# Reading an antibody's interface with TusD, mutant by mutant

Target sequence: MKYSIVINHSANQSDSPSTALAFAKELIHQKHQIYRVFLYQQAVELANEYQQLATDEEDISTQWRLFSEEHNLDVVVCIAAALRRGVVDKNEAERYTKNGNNCTEHFELAGLGQLIDAVVQSDRVISF

Starting antibody Fv: VH: EVQLQQSGPELEKPGASVKISCMASGYDFTKYQMNWVKQSNGKSLEWIGNIIPKDEYIRYNQKFKDKATLTVDKSSSTAYMQLKSLTSEDSAVYYCARSPPGKYLEDNGSYWGQGTSVTVSS VL: DIVMTQSPATLSVTPGDRVSLSCRASQSVSTRLHWYQQKSHESPRLLIKYATESVIPSRFSGSGSGSDFTLSINSVEPEDVGVYYCQNVKSYPFTFGSGTKLEIK

Structure prediction before any mutation:
């Protein structure tokens, strides 16, 4: 089956990002397809490369980045939520004259059209 | 040094099967996607599919789903592609290729095997 | 399937020219596009990943996002003769363009 995953909460708020990752890994183990991972609302903070945790803390953001690269996942970050929370890619940093950019490499800042596409194309959409 | 060494040329009759090997060295075989690509007439490139050796997750191009079977042997760091029910349209050069790394998989570059010529006689 | 359209099919140039090769996707691939060079009797070689990221410091650069992409060669040399391919890596299947053959006049 073809799944898409929506994450709504930051790792600082809840276990949603960790639960979503465990679910995504099980989808792969069960030979299901992941069509898109959409980071919405507070979860856009998972794409913030400037976050620094203590060395003894579990870094779920890094785990998502590695997993996404290993499986060539299409990870989309809600652009409105990201910009509001200070997460910018190279293009948006240039557009708004920011001194740098911090969005995870190859995660795509995009609008809700990408979520709608995921709903249309997927057999199931699971929200965390 | 990363190398992908493919098995040698194949000459087969219509209806036969062939299994092409791609032996990887110089990197952690289990961490990187292995792709297979068909090149017809020295020009057209078609993506056949890929396999992730770590979890043996496979994706096929729908055009090749009933033609090709992708497998790996993790102990020998070797990927395989079997082509079945060969026709003259299967005559091509076939490549294995490791996907380009991103930032978080730390090995450099994209690597391609030398290609395996498959010729299906009439 | 996403169709990748490359133009021109053949490009004849003089050494030292600055040239641009076009690749257009039938729907947006964001920045998930790779460029390859294939010289005669060789396997393809990755030049640019993710539209703009040069794999090797070189005369090659990539630009574009969405559906229109360009590979630029800032000063063509005789060793650049070959066929150049773009590849969609946004959605499966990861289709290739038909290629642009680069020749020296």
């Amino acid at each position: 089956m073809k799944y898409s995953i929506v994450i709504n909460h930051s790792a600082n708020q809840s276990d949603s990002p960790s639960t979503a990752l465990a679910f995504a890994k099980e989808l792969i183990h069960q030979k299901h397809q992941i069509y898109r991972v959409f980071l919405y609302q507070q979860a856009v903070e998972l794409a913030n490369e400037y976050q620094q945790l203590a060395t003894d803390e579990e870094d779920i953001s890094t785990q998502w980045r590695l997993f996404s690269e290993e499986h060539n996942l299409d990870v989309v970050v809600c652009i409105a939520a990201a910009l509001r929370r200070g997460v910018v890619d190279k293009n948006e940093a240039e557009r708004y004259t920011k001194n740098g950019n911090n969005c995870t490499e190859h995660f795509e800042l995009a609008g809700l059209g990408q979520l709608i596409d995921a709903v249309v194309q997927s057999d199931r959409v699971i929200s965390f | 040094e990363v190398q992908l060494q493919q098995s040698g040329p194949e000459l087969e009759k219509p209806g036969a099967s062939v299994k092409i090997s791609c032996m990887a060295s110089g990197y952690d075989f289990t961490k990187y996607q292995m792709n297979w690509v068909k090149q017809s007439n020295g020009k057209s490139l078609e993506w056949i599919g890929n396999i992730i050796p770590k979890d043996e997750y496979i994706r096929y191009n729908q055009k090749f789903k009933d033609k090709a079977t992708l497998t790996v042997d993790k102990s020998s760091s070797t990927a395989y592609m079997q082509l079945k029910s060969l026709t003259s349209e299967d005559s091509a050069v076939y490549y294995c290729a490791r996907s380009p790394p991103g930032k978080y998989l730390e090995d450099n570059g994209s690597y391609w095997g030398q290609g395996t010529s498959v010729t299906v006689s009439s | 399937d996403i169709v990748m359209t490359q133009s021109p099919a053949t490009l004849s140039v003089t050494p030292g020219d600055r040239v641009s090769l076009s690749c257009r996707a039938s729907q947006s691939v964001s920045t998930r596009l790779h460029w390859y060079q294939q010289k005669s009797h060789e396997s393809p070689r990755l030049l640019i990943k993710y539209a703009t990221e040069s794999v090797i410091p070189s005369r090659f650069s990539g630009s574009g996002s969405g559906s229109d992409f360009t590979l630029s060669i800032n000063s063509v040399e005789p060793e650049d003769v070959g066929v150049y391919y773009c590849q969609n890596v946004k959605s499966y299947p990861f289709t290739f363009g038909s290629g642009t053959k680069l020749e020296i006049k």

The target is TusD, a sulfurtransferase complex subunit from Pseudomonadota. Every structure and binding outcome here is computed, not measured. Binder residues are marked HC (heavy chain) or LC (light chain), and unmarked residues belong to TusD. Numbering runs sequentially along each chain, without an antibody scheme.

In the starting model, CDR-H2 lies against Ile28, Lys31, His32, Glu70 and His71. CDR-H3 gathers around Glu69, while the light chain covers Asn72, Asp74, His106 and Glu108. Each mutant is made from, and compared with, the best design so far, called the template.

## CDR-H3 and the helix around Glu70

We begin with HC G102R/K103R plus LC F94M. HC Gly102 and HC Lys103 hydrogen-bond to Glu69 through their backbones, the lysine also touches Glu105, and LC Phe94 rests on Asn72. The combination is expected to improve binding and becomes the template.

HC Arg102 now lies along Glu69, Asn72 and His106, hydrogen-bonding to Asn72, His106 and the Leu73 backbone. HC Arg103 meets Arg65 and Glu69, while LC Met94 finds no lasting partner. Long, positive side chains plausibly suit this acidic neighborhood, though no single mutation can take the credit.

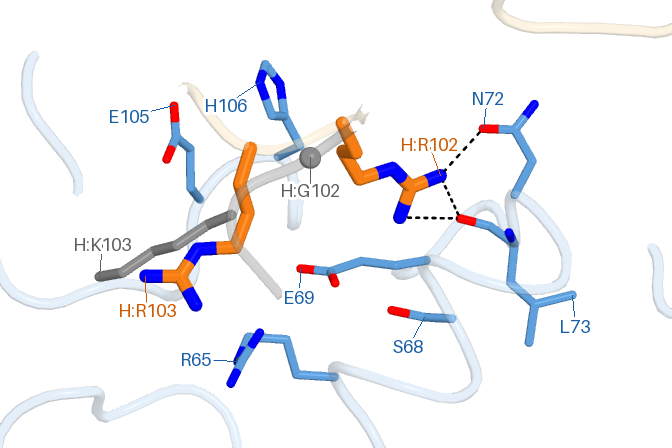
HC G102R/K103R near Arg65, Glu69, Asn72 and His106, with old side chains gray, new ones orange and target residues blue. Each close-up shows one of several predicted models, with close polar atoms joined by dashes; the description keeps to bonds found in a majority of the models.

HC Q33H/I52K replaces a glutamine bonded to the Glu70 backbone and an isoleucine resting on His71. For this binder, the pair greatly hinders predicted binding. The roles swap: HC His33 touches His71, and HC Lys52 bonds to the Glu70 backbone. HC Asp55 and HC Tyr57 lose contacts with His71, suggesting that the packing around that ring is disturbed.

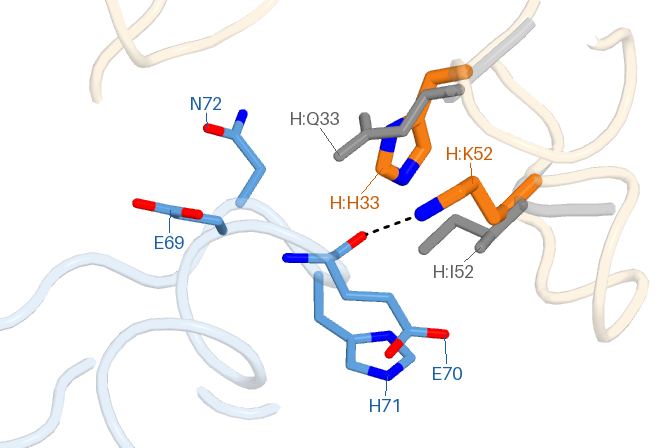
HC Q33H/I52K beside Glu70 and His71.

## From Glu108 across to His71

HC G109N comes with LC S30R/E53Q. The glycine has no steady contact, LC Ser30 touches Glu108, and LC Glu53 bonds to His106 near the like-charged Glu105. This mutant's computed affinity decreases. LC Arg30 forms salt bridges with Asp74 and Glu108 but also approaches the positive Arg36. LC Gln53 lets go of His106, and HC Arg102 loses Asn72 and Leu73. Those costs may outweigh the new charge pairs.

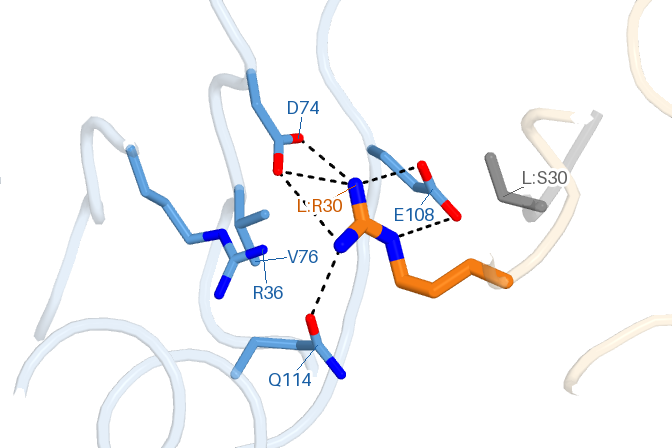
LC S30R among Arg36, Asp74, Glu108 and Gln114.

HC Q33N/R59W changes residues that hydrogen-bond to the backbones of Glu70 and His71, respectively. It is expected to weaken binding. The shorter HC Asn33 only grazes Glu70 and Asn72, and HC Trp59 leans on the target's own Gln33. Aromatic packing seems a poor trade for the backbone bonds.

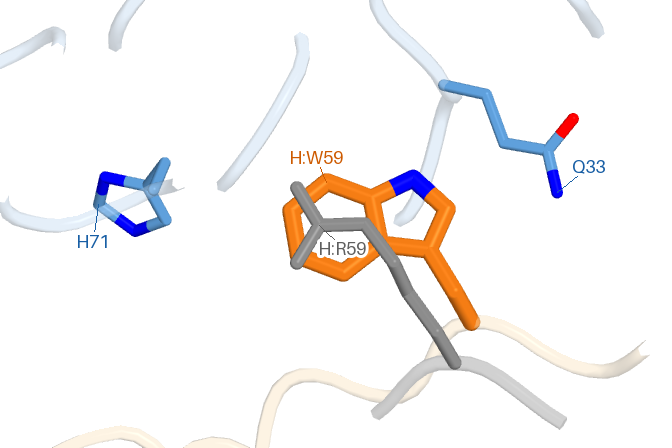
HC R59W near the target's Gln33 and His71.

In HC I52S/R103K, the outgoing isoleucine touches His71, and the arginine touches Arg65 and Glu69. The pair hinders binding in the model. HC Ser52 bonds to His71 and the Glu70 backbone, while HC Lys103 loses its packing but stays near the positive Arg65. Added hydrogen bonds apparently do not replace the lost surface contact.

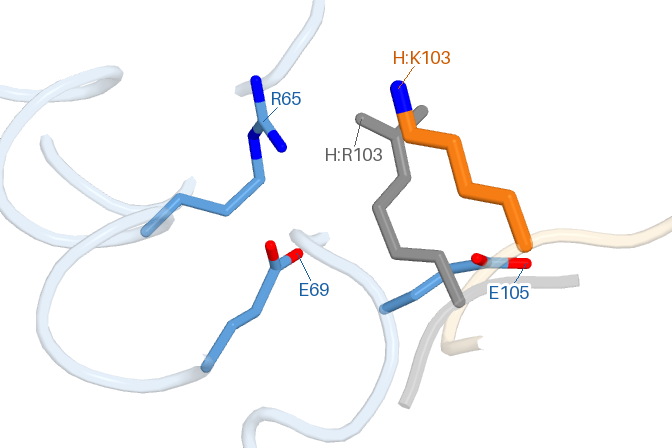
HC R103K near Arg65, Glu69 and Glu105.

## The His32 patch and neighboring loops

HC Y57L/R103K plus LC R32Q involves three loops. HC Tyr57 spans Ile28, Lys31, His32 and His71 and bonds to the His32 backbone. HC Arg103 touches Arg65 and Glu69, and LC Arg32 bonds to the His106 backbone. Predicted affinity falls sharply. The mutant cannot be placed reliably on TusD, so its contacts are unknown, but losing the broad tyrosine ring is one plausible cause.

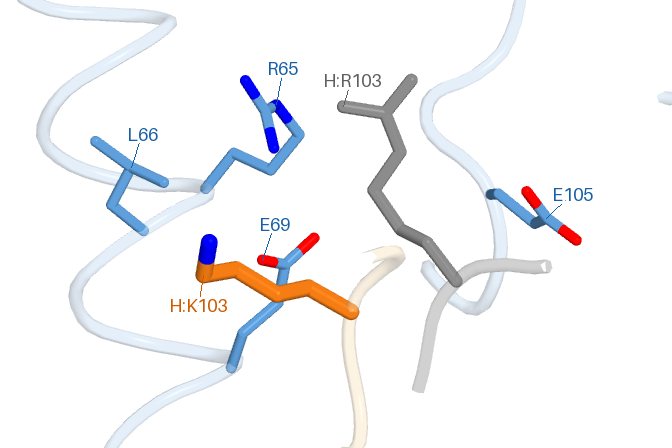
HC R103K laid onto the template's pose, near Arg65 and Glu69.

HC P101I alters a CDR-H3 proline with no steady target contact. It is expected to weaken binding severely. No dependable complex emerges, and contacts do not explain the result. Proline restricts the backbone, so it may help shape the loop in this template.

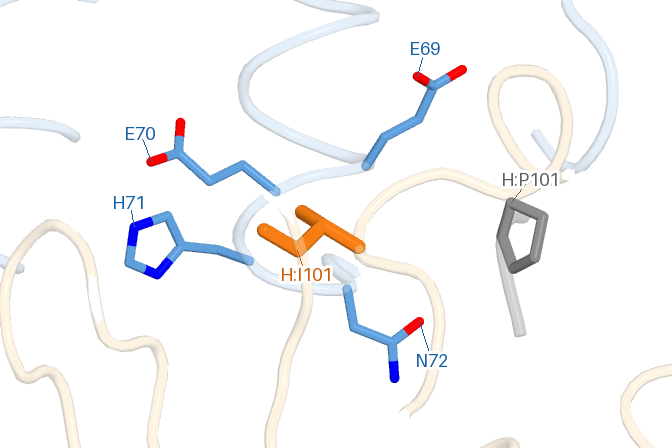
HC P101I laid onto the template's pose, near Glu69, Glu70, His71 and Asn72.

HC Q33H/Y57H puts histidines in place of the glutamine at the Glu70 backbone and the tyrosine on the His32 patch. For this binder, the pair strongly hinders modelled binding. The pose is uncertain, though a smaller, more polar ring probably cannot cover what tyrosine does.

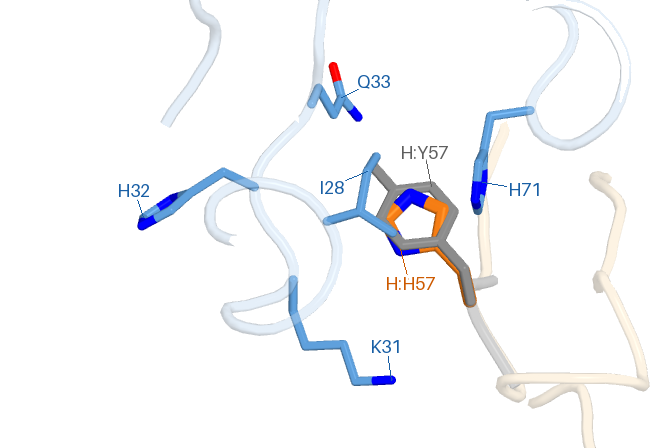
HC Y57H beside Ile28, Lys31, His32 and His71.

HC D55E/Y57F plus LC R32Y changes residues bonded to His71, the His32 backbone and the His106 backbone, respectively. Computed affinity drops steeply, with no trustworthy placement. Phenylalanine keeps the ring but lacks the hydroxyl, and glutamate keeps the charge but reaches farther. Precise hydrogen-bond geometry may matter here, as may the lost arginine.

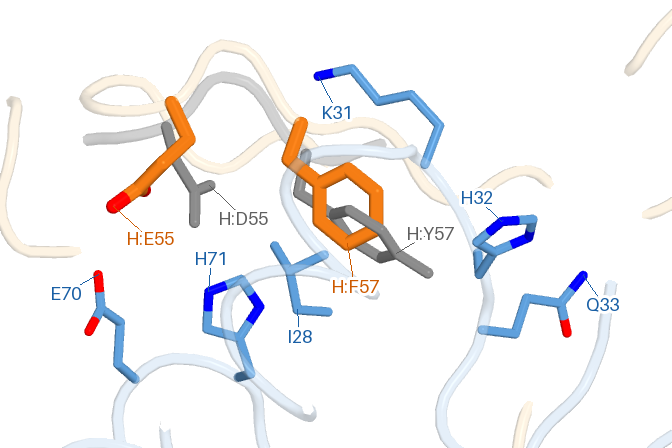
HC D55E/Y57F laid onto the template's pose, near Ile28, His32 and His71.

## Packing against Glu70 and His71

HC I52L/P101L replaces the isoleucine on His71 and the proline that has no steady partner. It is expected to improve binding and becomes the template.

HC Leu52 touches both Glu70 and His71, while HC Leu101 merely brushes Glu69. HC Gln33 moves its backbone partner from Glu70 to His71, and HC Arg102 leaves Asn72. Leucine branches farther from the backbone than isoleucine, which may fit the helix end better, but this pair does not separate the two mutations.

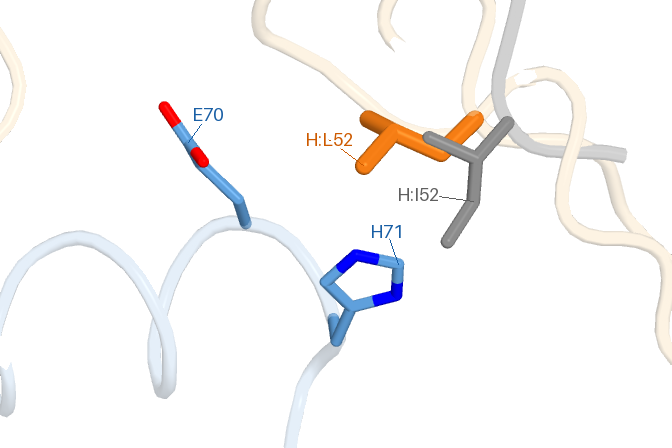
HC I52L against Glu70 and His71.

HC L52F/R59N exchanges that leucine on Glu70 and His71, along with an arginine that now only skims His71 and Leu73. The pair hinders predicted binding. HC Phe52 extends to Asn72, but HC Asn59 has no stable contact and HC Gln33 loses His71. The larger ring may crowd its neighbors.

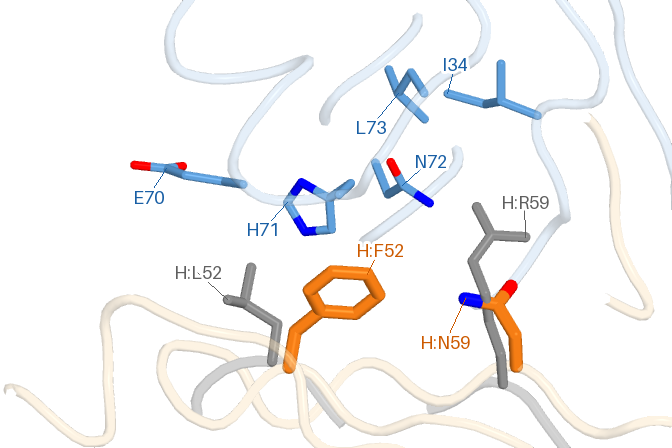
HC L52F/R59N near Glu70, His71, Asn72 and Leu73.

HC L52T/D55E/L105Y alters the same leucine, the aspartate bonded to His71, and a CDR-H3 leucine currently without a steady contact. Modelled affinity decreases greatly, and the binding geometry is unresolved. Changing two partners of His71 together could be responsible.

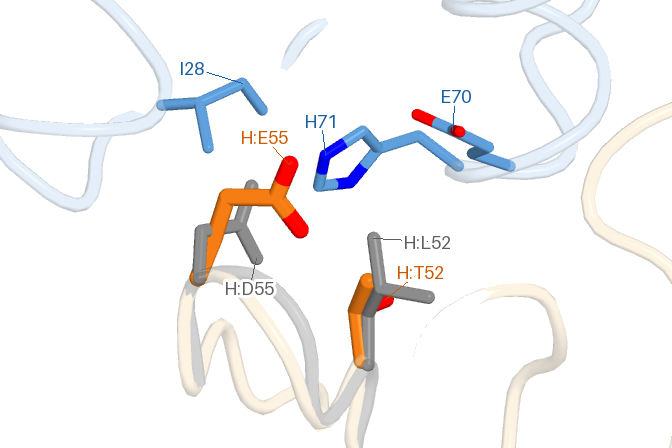
HC L52T/D55E laid onto the template's pose, near Ile28, Glu70 and His71.

HC L52Y/R102E replaces the leucine on Glu70 and His71 and an arginine now resting on Glu105. It is expected to weaken binding substantially. There is no reliable pose to inspect, but a glutamate near Glu105 should be repelled, and tyrosine may be too bulky at HC position 52.

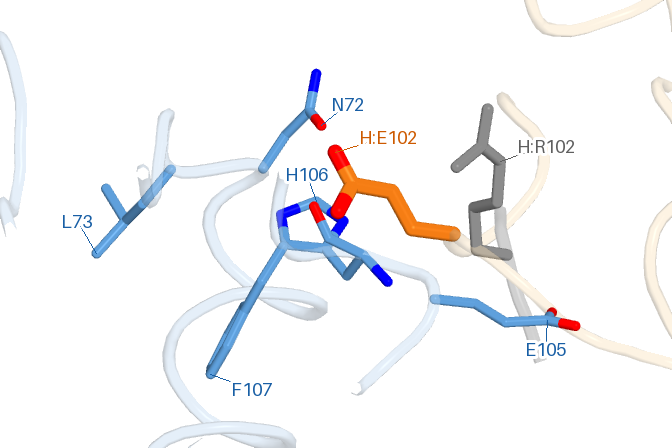
HC R102E laid onto the template's pose, near Asn72, Glu105 and His106.

HC L52T/L101V/R102G shrinks the side chains that meet Glu70 and His71, brush Glu69, and touch Glu105. For this binder, the set severely hinders computed binding. The model settles on no clear arrangement, perhaps because too much packing surface disappears at once.

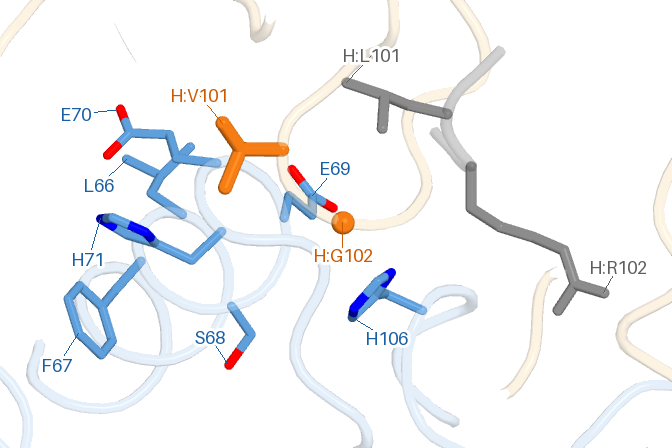
HC L101V/R102G laid onto the template's pose, near Glu69, Glu70 and His106.

HC L52I alone returns the leucine on Glu70 and His71 to its starting identity. Predicted affinity falls sharply, and the pose becomes unreliable. This isolates HC Leu52 as important in the current template. Isoleucine gives a workable model alongside HC Pro101, however, so the two positions probably depend on each other.

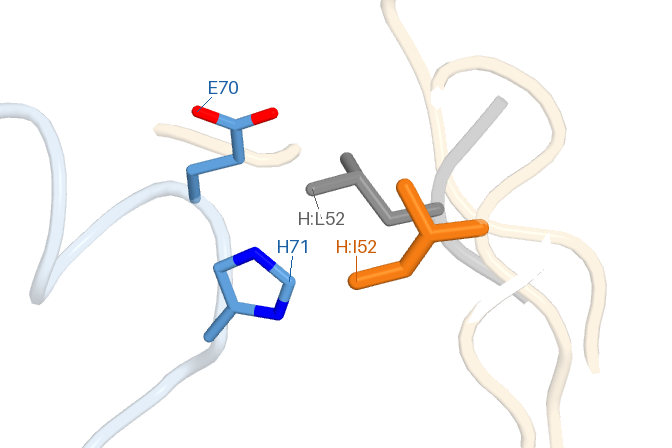
HC L52I beside Glu70 and His71.

## The light chain's side of the site

LC S30L replaces a serine hydrogen-bonded to Glu108. It is expected to improve binding and is carried into the template. LC Leu30 lies across Glu108, Ala110 and Gln114, and LC Thr31 joins it against Glu108, although LC Lys90 loses its salt bridge there. Leucine likely helps by covering more surface than serine without bringing a positive charge near Arg36, as arginine does.

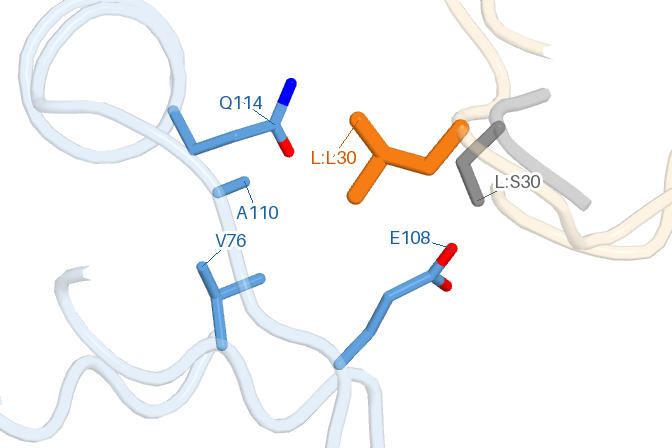
LC S30L near Val76, Glu108, Ala110 and Gln114.

HC L52Y/R103K comes with LC Y92K. The leucine sits on Glu70 and His71, the arginine touches Glu69 near Arg65, and LC Tyr92 grazes His71 and Asn72. The combination greatly hinders predicted binding. No credible pose reveals the cause, though both heavy-chain mutations also appear in earlier unfavorable mutants.

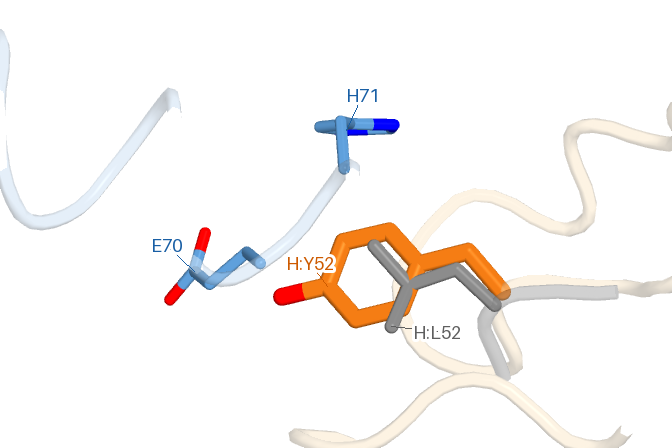
HC L52Y laid onto the template's pose, beside Glu70 and His71.

## What TusD wants from a binder

The best design carries HC I52L/P101L/G102R/K103R and LC S30L/F94M. Its interface is confidently modelled, and its predicted binding is far better than the starting antibody's.

Final sequence: VH: EVQLQQSGPELEKPGASVKISCMASGYDFTKYQMNWVKQSNGKSLEWIGNILPKDEYIRYNQKFKDKATLTVDKSSSTAYMQLKSLTSEDSAVYYCARSPLRRYLEDNGSYWGQGTSVTVSS VL: DIVMTQSPATLSVTPGDRVSLSCRASQSVLTRLHWYQQKSHESPRLLIKYATESVIPSRFSGSGSGSDFTLSINSVEPEDVGVYYCQNVKSYPMTFGSGTKLEIK

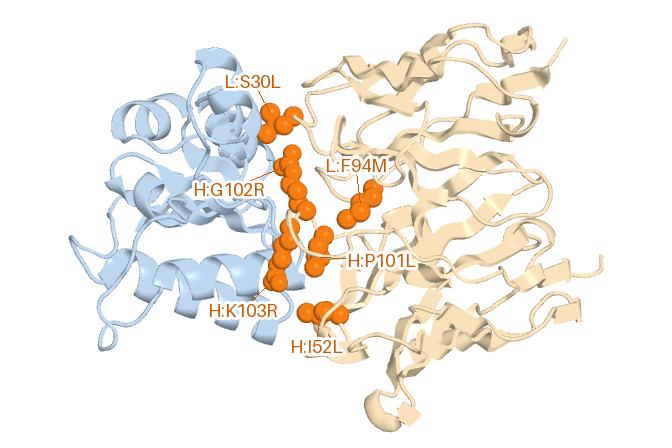
The whole final complex, with TusD pale blue, the binder pale orange and side chains that differ from the start as orange spheres.

The predictions favor a close fit around Glu70 and His71. HC Leu52 supplies the packing, at least when paired with HC Leu101. HC Gln33, HC Asp55 and HC Arg59 hydrogen-bond to His71, and HC Lys54 pairs with Glu70. Next door, HC Tyr57 offers the His32 patch a broad ring and a hydrogen bond.

Toward the acidic Glu69 and Glu105, the models favor arginines at HC 102 and 103, although their gain appears only in combination. On the light chain they favor a nonpolar leucine at position 30, with LC Arg32 and LC Lys90 retained as positive partners for Glu108 and Asp74.

They argue against polar or aromatic residues at HC 52, replacing HC Gln33 or HC Tyr57, and giving up the CDR-H3 arginines, though this evidence comes from combined mutations. Even a residue with little direct contact, such as HC 101, deserves care, and extra salt bridges do not guarantee better predicted binding.